The binder covers a patch of a DUF1080 domain-containing protein made mostly of strands, where valine, isoleucine and tryptophan side chains lie beside glutamines and charged loop residues. The binder is a nanobody, which meets this surface mainly through CDR3, its third complementarity-determining loop.

Target sequence: MKKTIGIMTLALATTMVTYAQSFKETFDANSLEWTECAYESNSGTAIIDGGKMTIISKGENKGLGIALTALSGVATKVGANTFFETHCYAPLDVQKPFKIRTHVNIQKLASDRTTGLVFNYKDGGNFYCFNFNNEMVRFERHVDGAVVGVIQQGVIWKDKKKVDQEWELISDGQVLTFIVDGIQILKVRYMPLEYTGFGYYTFGKQELAVDDVEFIQL

Starting binder sequence: EVQLLESGGGEVQPGGSLRLSCAASGFTLSDYDMSWYRQAPGKQREWVSTISSDGSPYYAESVKGRFTISRDNAKNTLYLQMSSLRAEDTAVYYCARHEGKGPFIPINETFLVWGQGTLVTVKP

Computed backbone of the complex, before any changes:
């Protein structure tokens, strides 16, 4: 009798541990209290309406300014020009394995604009991101306003306009993996996560619509 | 058993043309993204061209306008038509199969199925 009760109690505990705990933001309301719709170095908006969050970054630097930075190799305005800082606090223990899944629509992929995920976000100078444009996918580690780690690879995108995608971020304690439509696009060695700040990266003139995001504790 | 067998390499003068072939067996070629890579002596293997499963072609900047990737699905064969050849095109050319289908083509060499290679030499 005692063993049978103990087995049922253990099975309930195992069941709760075995089932991934999740929270899904559908944007029917601002359920996760997404903050700030504007970024000081970039005029943009984030609007939650109609079951989605629409992020528009306007790219405050004119094309000549970006070209001068690229030609001269001077990084005076790189990374500070078009980051949009709307974020939430992910309902996750980020020091344990987790998955974040999100459905997005990207207006356009081009070399002069990027999009992706921001995570481990403390503030505008301290975060991790996975981001990409039409030619490259990157992982960036930002510390006190500087990019101190970059891992990247070349990619070829088959569709470049009004592109619907599923993005996943997986932290398994050994690697951080960015996945697009079920295909691993970039994997990096695990770096310790401290902060639950999560959001969407934009650079340049970009429009991103987020249909939902799901936070899954593994 | 999956196999890729390249052929059509040889010597050619600058400005000349060659057509490389890659016979595929053990899989249906049109179900996969297929690529050509090349490796010059003492250099890293580099991406040259890809044809996606839907037939759309992609080219490295160094070969754009000079090379044409194509396939014949009935013969299960991949082709690379090379024209306006230059000394820097001298390399062993490899046919490769990508393992995934998705909205993008990773150009890293990880998880590719490789052929044996065919040598192209462009002489002065």
């Amino acid at each position: 009798m005692k063993k049978t009760i103990g087995i049922m109690t253990l099975a309930l505990a195992t069941t709760m541990v075995t089932y991934a705990q999740s929270f899904k933001e559908t944007f029917d309301a601002n359920s996760l209290e997404w903050t700030e719709c504007a970024y000081e170095s970039n005029s943009g908006t984030a609007i939650i309406d109609g079951g989605k969050m629409t992020i528009i970054s306007k790219g405050e630097n004119k094309g000549l300014g970006i070209a001068l930075t690229a030609l001269s190799g001077v990084a005076t305005k790189v990374g500070a020009n078009t980051f949009f800082e709307t974020h939430c606090y992910a309902p996750l223990d980020v020091q344990k394995p987790f998955k974040i899944r999100t459905h997005v629509n990207i207006q356009k992929l081009a070399s002069d604009r990027t999009t992706g995920l921001v995570f481990n976000y403390k503030d505008g100078g301290n975060f991790y991101c996975f981001n990409f444009n039409n030619e490259m996918v990157r992982f960036e580690r930002h510390v006190d306003g500087a990019v101190v780690g970059v891992i990247q690879q070349g990619v070829i995108w088959k569709d470049k306009k009004k592109v619907d995608q599923e993005w996943e971020l997986i932290s398994d304690g050994q690697v951080l993996t960015f996945i697009v439509d079920g295909i691993q696009i970039l994997k990096v060695r695990y770096m310790p996560l401290e902060y639950t700040g999560f959001g969407y990266y934009t650079f340049g003139k970009q429009e991103l619509a987020v249909d939902d995001v799901e936070f899954i504790q593994l | 058993e999956v196999q890729l067998l390249e052929s059509g390499g040889g010597e050619v003068q600058p400005g000349g043309s060659l057509r490389l072939s890659c016979a595929a067996s053990g899989f249906t070629l049109s179900d996969y993204d297929m690529s050509w890579y090349r490796q010059a002596p003492g250099k890293q293997r580099e991406w040259v061209s890809t044809i996606s499963s839907d037939g759309s072609p992609y080219y490295a900047e160094s070969v754009k306008g000079r090379f044409t990737i194509s396939r014949d699905n009935a013969k299960n064969t991949l082709y690379l038509q090379m024209s306006s050849l230059r000394a820097e095109d001298t390399a062993v050319y490899y046919c490769a199969r990508h393992e995934g289908k998705g909205p993008f083509i990773p150009i890293n060499e990880t998880f590719l199925v490789w052929g044996q290679g065919t040598l192209v030499t462009v002489k002065p």

All structures and binding outcomes here are computed predictions, not measurements. Numbering is sequential along each chain rather than by an antibody scheme, and every residue numbered above 150 belongs to the target. Each trial is compared with the parent sequence, the best design up to that point.

## Trial 1: position 108

Q: I only have budget for variants that improve predicted binding. Does p.Asn108Phe qualify?

A: It qualifies; predicted binding goes up sharply. In CDR3, Asn108 rests against target Gln153, whereas Phe108 hydrogen-bonds to that residue through its backbone. Such a bond needs no aromatic ring, so the contacts do not fully explain the gain. Phe108 joins the parent sequence.

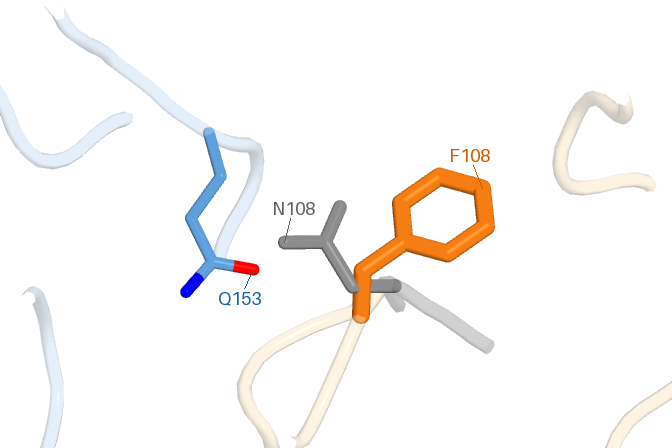
The p.Asn108Phe substitution is shown with the old side chain in gray, the new one in orange and target Gln153 in blue. In every panel, a dashed line is a polar contact in that particular model; the text follows the consensus of the predictions, so the two can differ.

## Trial 2: position 104

Q: If the binder carried p.Phe104Tyr, would its predicted binding get stronger?

A: No, it is expected to weaken greatly. Phe104 in CDR3 nestles among target Val155, Trp157, Val180, Ile183 and Ile185. Tyrosine hydrogen-bonds to Gln165 and Asp181 but loses Val155 and Ile185, although binder Pro106 picks up the latter. The hydroxyl may draw the ring away from its hydrophobic seat. Phe104 stays.

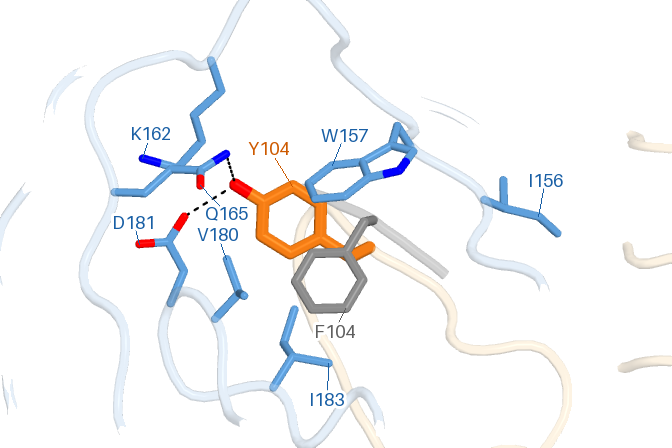
The p.Phe104Tyr site appears with target Trp157, Gln165, Val180, Asp181 and Ile183.

## Trial 3: position 108

Q: Would p.Phe108Gln tighten or loosen the modelled grip on the target?

A: Loosen it, by a wide predicted margin. Glutamine keeps the backbone hydrogen bond to target Gln153 and even adds packing against it. That bond alone therefore cannot account for the advantage of phenylalanine, whose shape or nonpolar character may matter in a way the contacts do not reveal. Phe108 is retained.

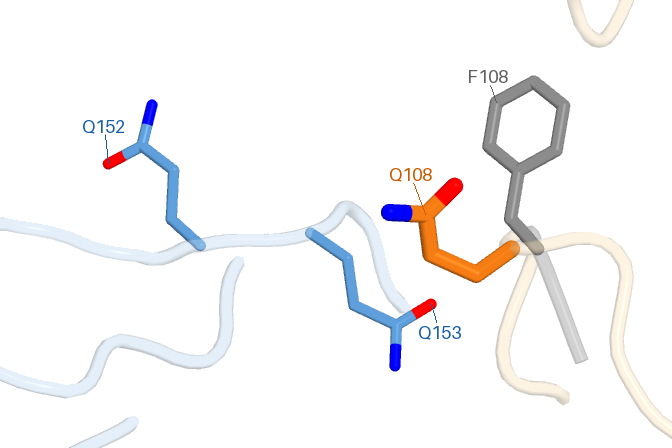
The p.Phe108Gln site is drawn beside target Gln152 and Gln153.

## Trial 4: positions 106 and 108

Q: What is the call on p.Pro106His + p.Phe108Tyr: keep, cut, or indifferent?

A: Cut; computed binding worsens greatly. In CDR3, Pro106 touches target Ile183, while histidine instead contacts Gln153 and Ile185, hydrogen-bonding to the former and to the backbone of the latter. Tyr108 preserves the backbone bond to Gln153.

Elsewhere, binder Pro103 gains contact with Trp157, but Phe104 loses Val155, and Thr50 and Ile105 no longer pack against Ile156. The new polar bonds may come at the expense of hydrophobic fit, though neither substitution can be blamed alone.

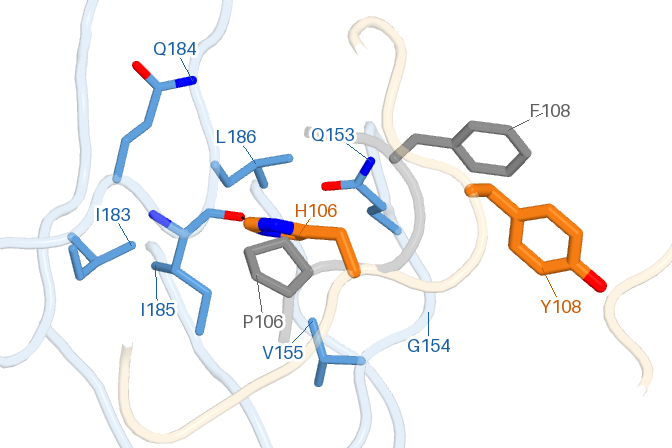
The p.Pro106His + p.Phe108Tyr pair is shown with target Gln153, Val155, Ile183 and Ile185.

## Trial 5: position 102

Q: With a budget only for predicted improvements, does p.Gly102Asp qualify?

A: It doesn't; predicted binding drops steeply. The backbone of Gly102 in CDR3 hydrogen-bonds to target Lys158. The variant cannot be placed reliably on the target, so its contacts are unknown. Aspartate might restrict the loop or bring unwelcome negative charge near target Asp181. Gly102 stays.

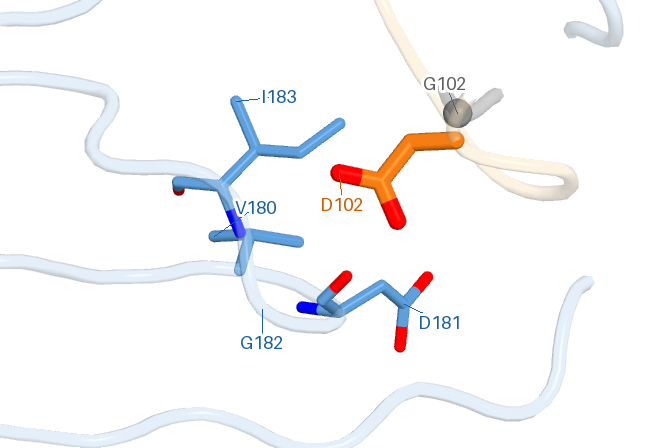
The p.Gly102Asp variant is laid onto the parent's pose, with target Val180, Asp181, Gly182 and Ile183.

## Trial 6: positions 100 and 103

Q: If the binder carried p.Gly100Asp + p.Pro103Arg, would its modelled binding get stronger?

A: Yes, it is predicted to get stronger. Both positions lie in CDR3. Gly100 has no consistent target contact, whereas Asp100 leans on Ile183. Pro103 touches target Asp181 and shares a backbone hydrogen bond with Lys158. Arginine keeps that bond, forms salt bridges with Asp159 and Asp181, and hydrogen-bonds to the backbone of Asp164.

A long, positively charged side chain plausibly suits these acidic loop residues, but neither substitution is tested alone. Both enter the parent sequence.

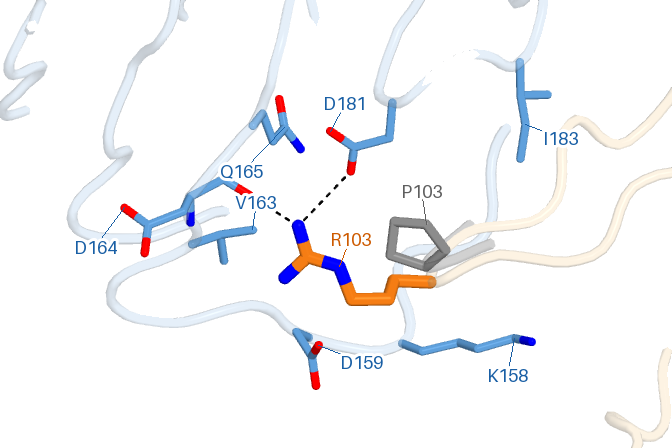
The p.Pro103Arg substitution appears with target Lys158, Asp159, Asp164 and Asp181.

## Trial 7: position 104

Q: Would p.Phe104Gly tighten or loosen the predicted grip?

A: Loosen it severely, according to the prediction. Glycine removes the ring that sits among target Val155, Trp157, Val180, Ile183 and Ile185. No trustworthy bound arrangement emerges, but an unfilled hydrophobic patch and a floppier loop are reasonable suspects. The parent sequence keeps Phe104.

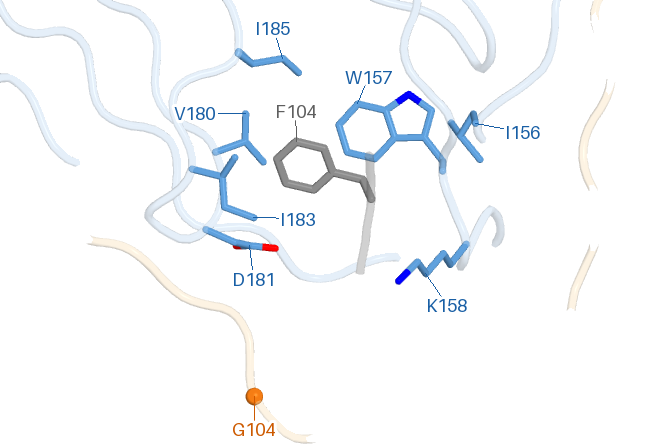
The p.Phe104Gly variant is overlaid on the parent's pose, with target Trp157, Val180, Ile183 and Ile185.

## Trial 8: position 105

Q: Keep, cut, or indifferent: what is the call on p.Ile105Gln?

A: Cut; predicted binding is much worse. Ile105 in CDR3 pairs its backbone with that of target Ile156 and lies against Ile156 and Lys158. The variant's position on the target is uncertain. A polar amide is probably a poor partner for isoleucine and the hydrocarbon stem of lysine.

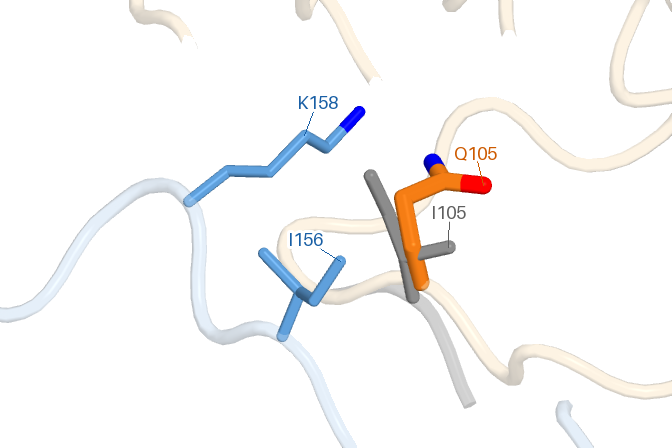
The p.Ile105Gln site is shown beside target Ile156 and Lys158.

## Trial 9: position 106

Q: My budget covers only variants expected to bind better. Does p.Pro106Leu qualify?

A: It qualifies; computed binding goes up. Proline contacts target Ile183, while leucine reaches Gln153, Val155 and Ile185. Hydrogen bonds from the backbone of binder Ile107 to Gln153 and from binder Thr110 to Gln184 disappear, suggesting that broader nonpolar packing outweighs them. Leu106 is carried forward.

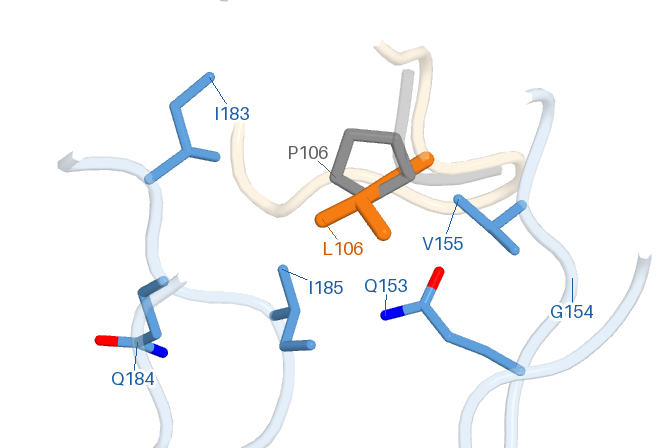
The p.Pro106Leu site is drawn with target Gln153, Val155, Ile183 and Ile185.

## Trial 10: position 104

Q: If the binder carried p.Phe104His, would its computed binding get stronger?

A: No, it is predicted to become far weaker. Phenylalanine fills the hydrophobic cluster around target Trp157 and Ile183, whereas the histidine variant yields no dependable pose. Together with the tyrosine result, this suggests that an aromatic ring is not enough and that it should also be nonpolar. Phe104 remains.

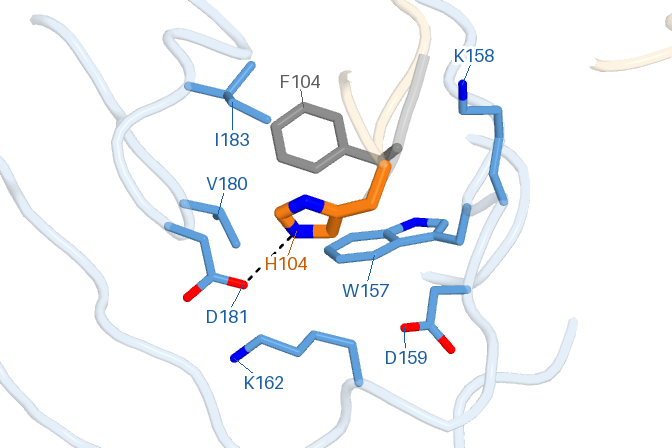
The p.Phe104His site appears with target Trp157, Val180, Asp181 and Ile183.

## Trial 11: position 33

Q: Would p.Asp33Tyr tighten or loosen the modelled hold on the target?

A: Loosen it, and the predicted loss is large. Asp33 in CDR1 forms a salt bridge with target Lys158, which neutral tyrosine merely rests against. Binder Tyr58 gains a hydrogen bond to Lys160, but Asp100 loses contact with Ile183, and Ile105 with Lys158. The charge pair probably helps anchor this region, and Asp33 stays.

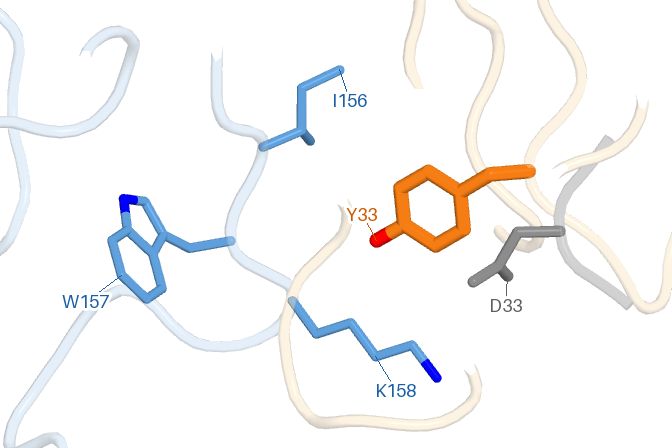
The p.Asp33Tyr substitution is shown with target Ile156, Trp157 and Lys158.

## Trial 12: positions 102 and 109

Q: What is the call on p.Gly102Ala + p.Glu109Asp: keep, cut, or indifferent?

A: Cut; predicted binding worsens. Little changes at these CDR3 positions: Ala102 keeps the backbone hydrogen bond to target Lys158, and residue 109 only grazes Gln153 in either form. Binder Ile107 regains its backbone bond to Gln153, while Leu106 loses Val155. The loop may shift, but the contacts do not say which substitution is responsible.

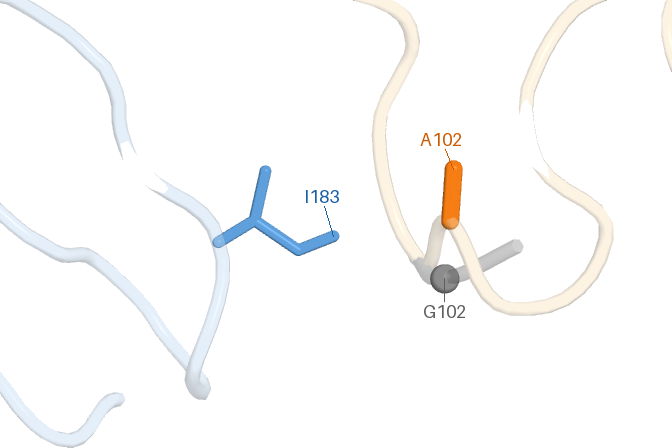
The p.Gly102Ala substitution is drawn beside target Ile183.

## Trial 13: position 107

Q: If only predicted gains fit the budget, does p.Ile107Gln qualify?

A: It doesn't; modelled binding falls a long way. Ile107 in CDR3 pairs its backbone with that of target Gly154 and covers Gly154 and Ile156. Glutamine retains the Gly154 contacts and adds a backbone hydrogen bond to Gln153, but gives up Ile156. That lost hydrophobic contact is the likely cost. Ile107 is kept.

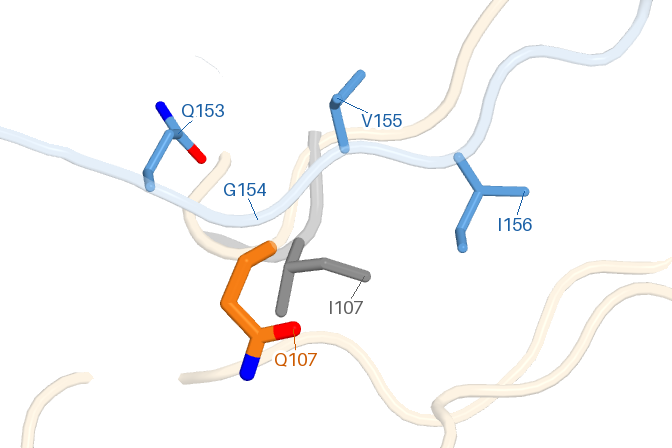
The p.Ile107Gln site appears with target Gln153, Gly154, Val155 and Ile156.

## Trial 14: position 105

Q: If the binder carried p.Ile105Phe, would its predicted binding get stronger?

A: No, it is expected to weaken instead. Phenylalanine preserves the backbone bond and packing with target Ile156 but loses Lys158, and binder Thr50 parts from Ile156. Since glutamine also fares poorly here, the position seems to need both nonpolar character and a compact shape. Ile105 stays.

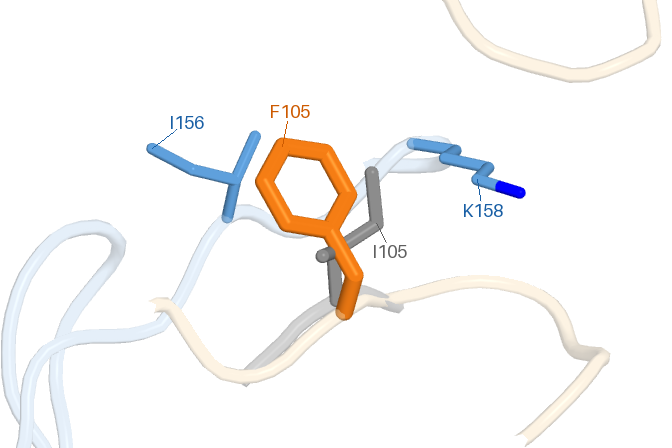
The p.Ile105Phe site is shown with target Ile156 and Lys158.

## Trial 15: positions 50 and 52

Q: Would p.Thr50Tyr + p.Ser52Thr tighten or loosen the computed grip?

A: Loosen it greatly, by prediction. In CDR2, Thr50 sits against target Ile156, and Ser52 just brushes Lys158. The variant's bound pose is too uncertain to interpret. A bulky tyrosine might crowd Ile156, but the effects of the two substitutions cannot be separated. Neither is adopted.

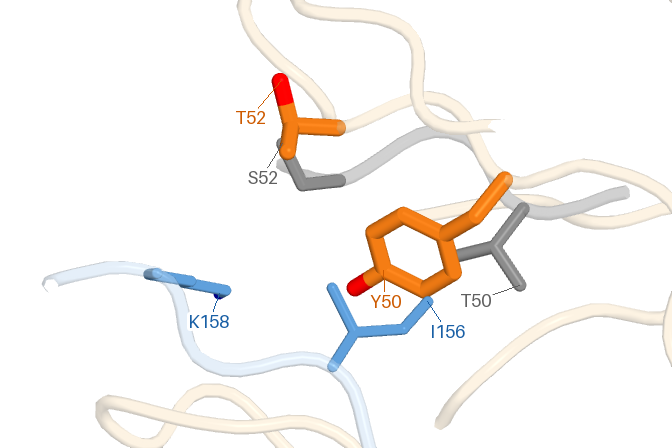
The p.Thr50Tyr + p.Ser52Thr pair is drawn with target Ile156 and Lys158.

## What this target wants

The best design in the series comes from trial 9 and carries p.Gly100Asp + p.Pro103Arg + p.Pro106Leu + p.Asn108Phe. It is predicted to bind far better than the starting binder, and its interface is modelled with confidence.

Final binder sequence: EVQLLESGGGEVQPGGSLRLSCAASGFTLSDYDMSWYRQAPGKQREWVSTISSDGSPYYAESVKGRFTISRDNAKNTLYLQMSSLRAEDTAVYYCARHEDKGRFILIFETFLVWGQGTLVTVKP

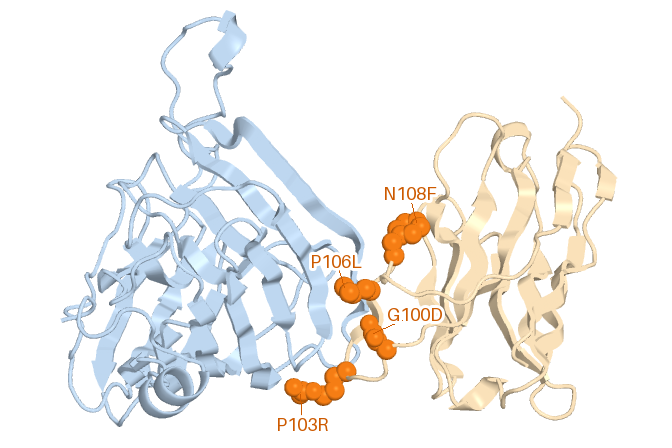
The final complex shows the target in pale blue and the binder in pale orange, with side chains that differ from the start as orange spheres.

The predictions favor a CDR3 that runs along the target's strand and into the adjoining loop, with binder positions 107, 105 and 103 bonding backbone to backbone with Gly154, Ile156 and Lys158. They prefer nonpolar side chains through the middle: phenylalanine at 104 in the cluster around target Trp157, isoleucine at 105 and 107 against Ile156, and leucine at 106 over Val155 and Ile185. Phenylalanine is also preferred at 108, for reasons the contacts leave open. Binder Trp47 in the framework, with Thr50 and Tyr58 in CDR2, completes the packing around Ile156.

At the charged loops, the predictions favor binder Asp33 opposite target Lys158. They also favor Asp100 and Arg103 taken together, with the arginine keeping its salt bridge to target Asp181 in the final model. Glycine is the safest choice at binder position 102.

The predictions argue against polar rings or glycine at 104, glutamine at 105, 107 or 108, phenylalanine at 105, and trading the charge at 33 for a ring. They also disfavor enlarging 50 and 52 together. On this surface, added hydrogen bonds are not expected to make up for lost hydrophobic fit.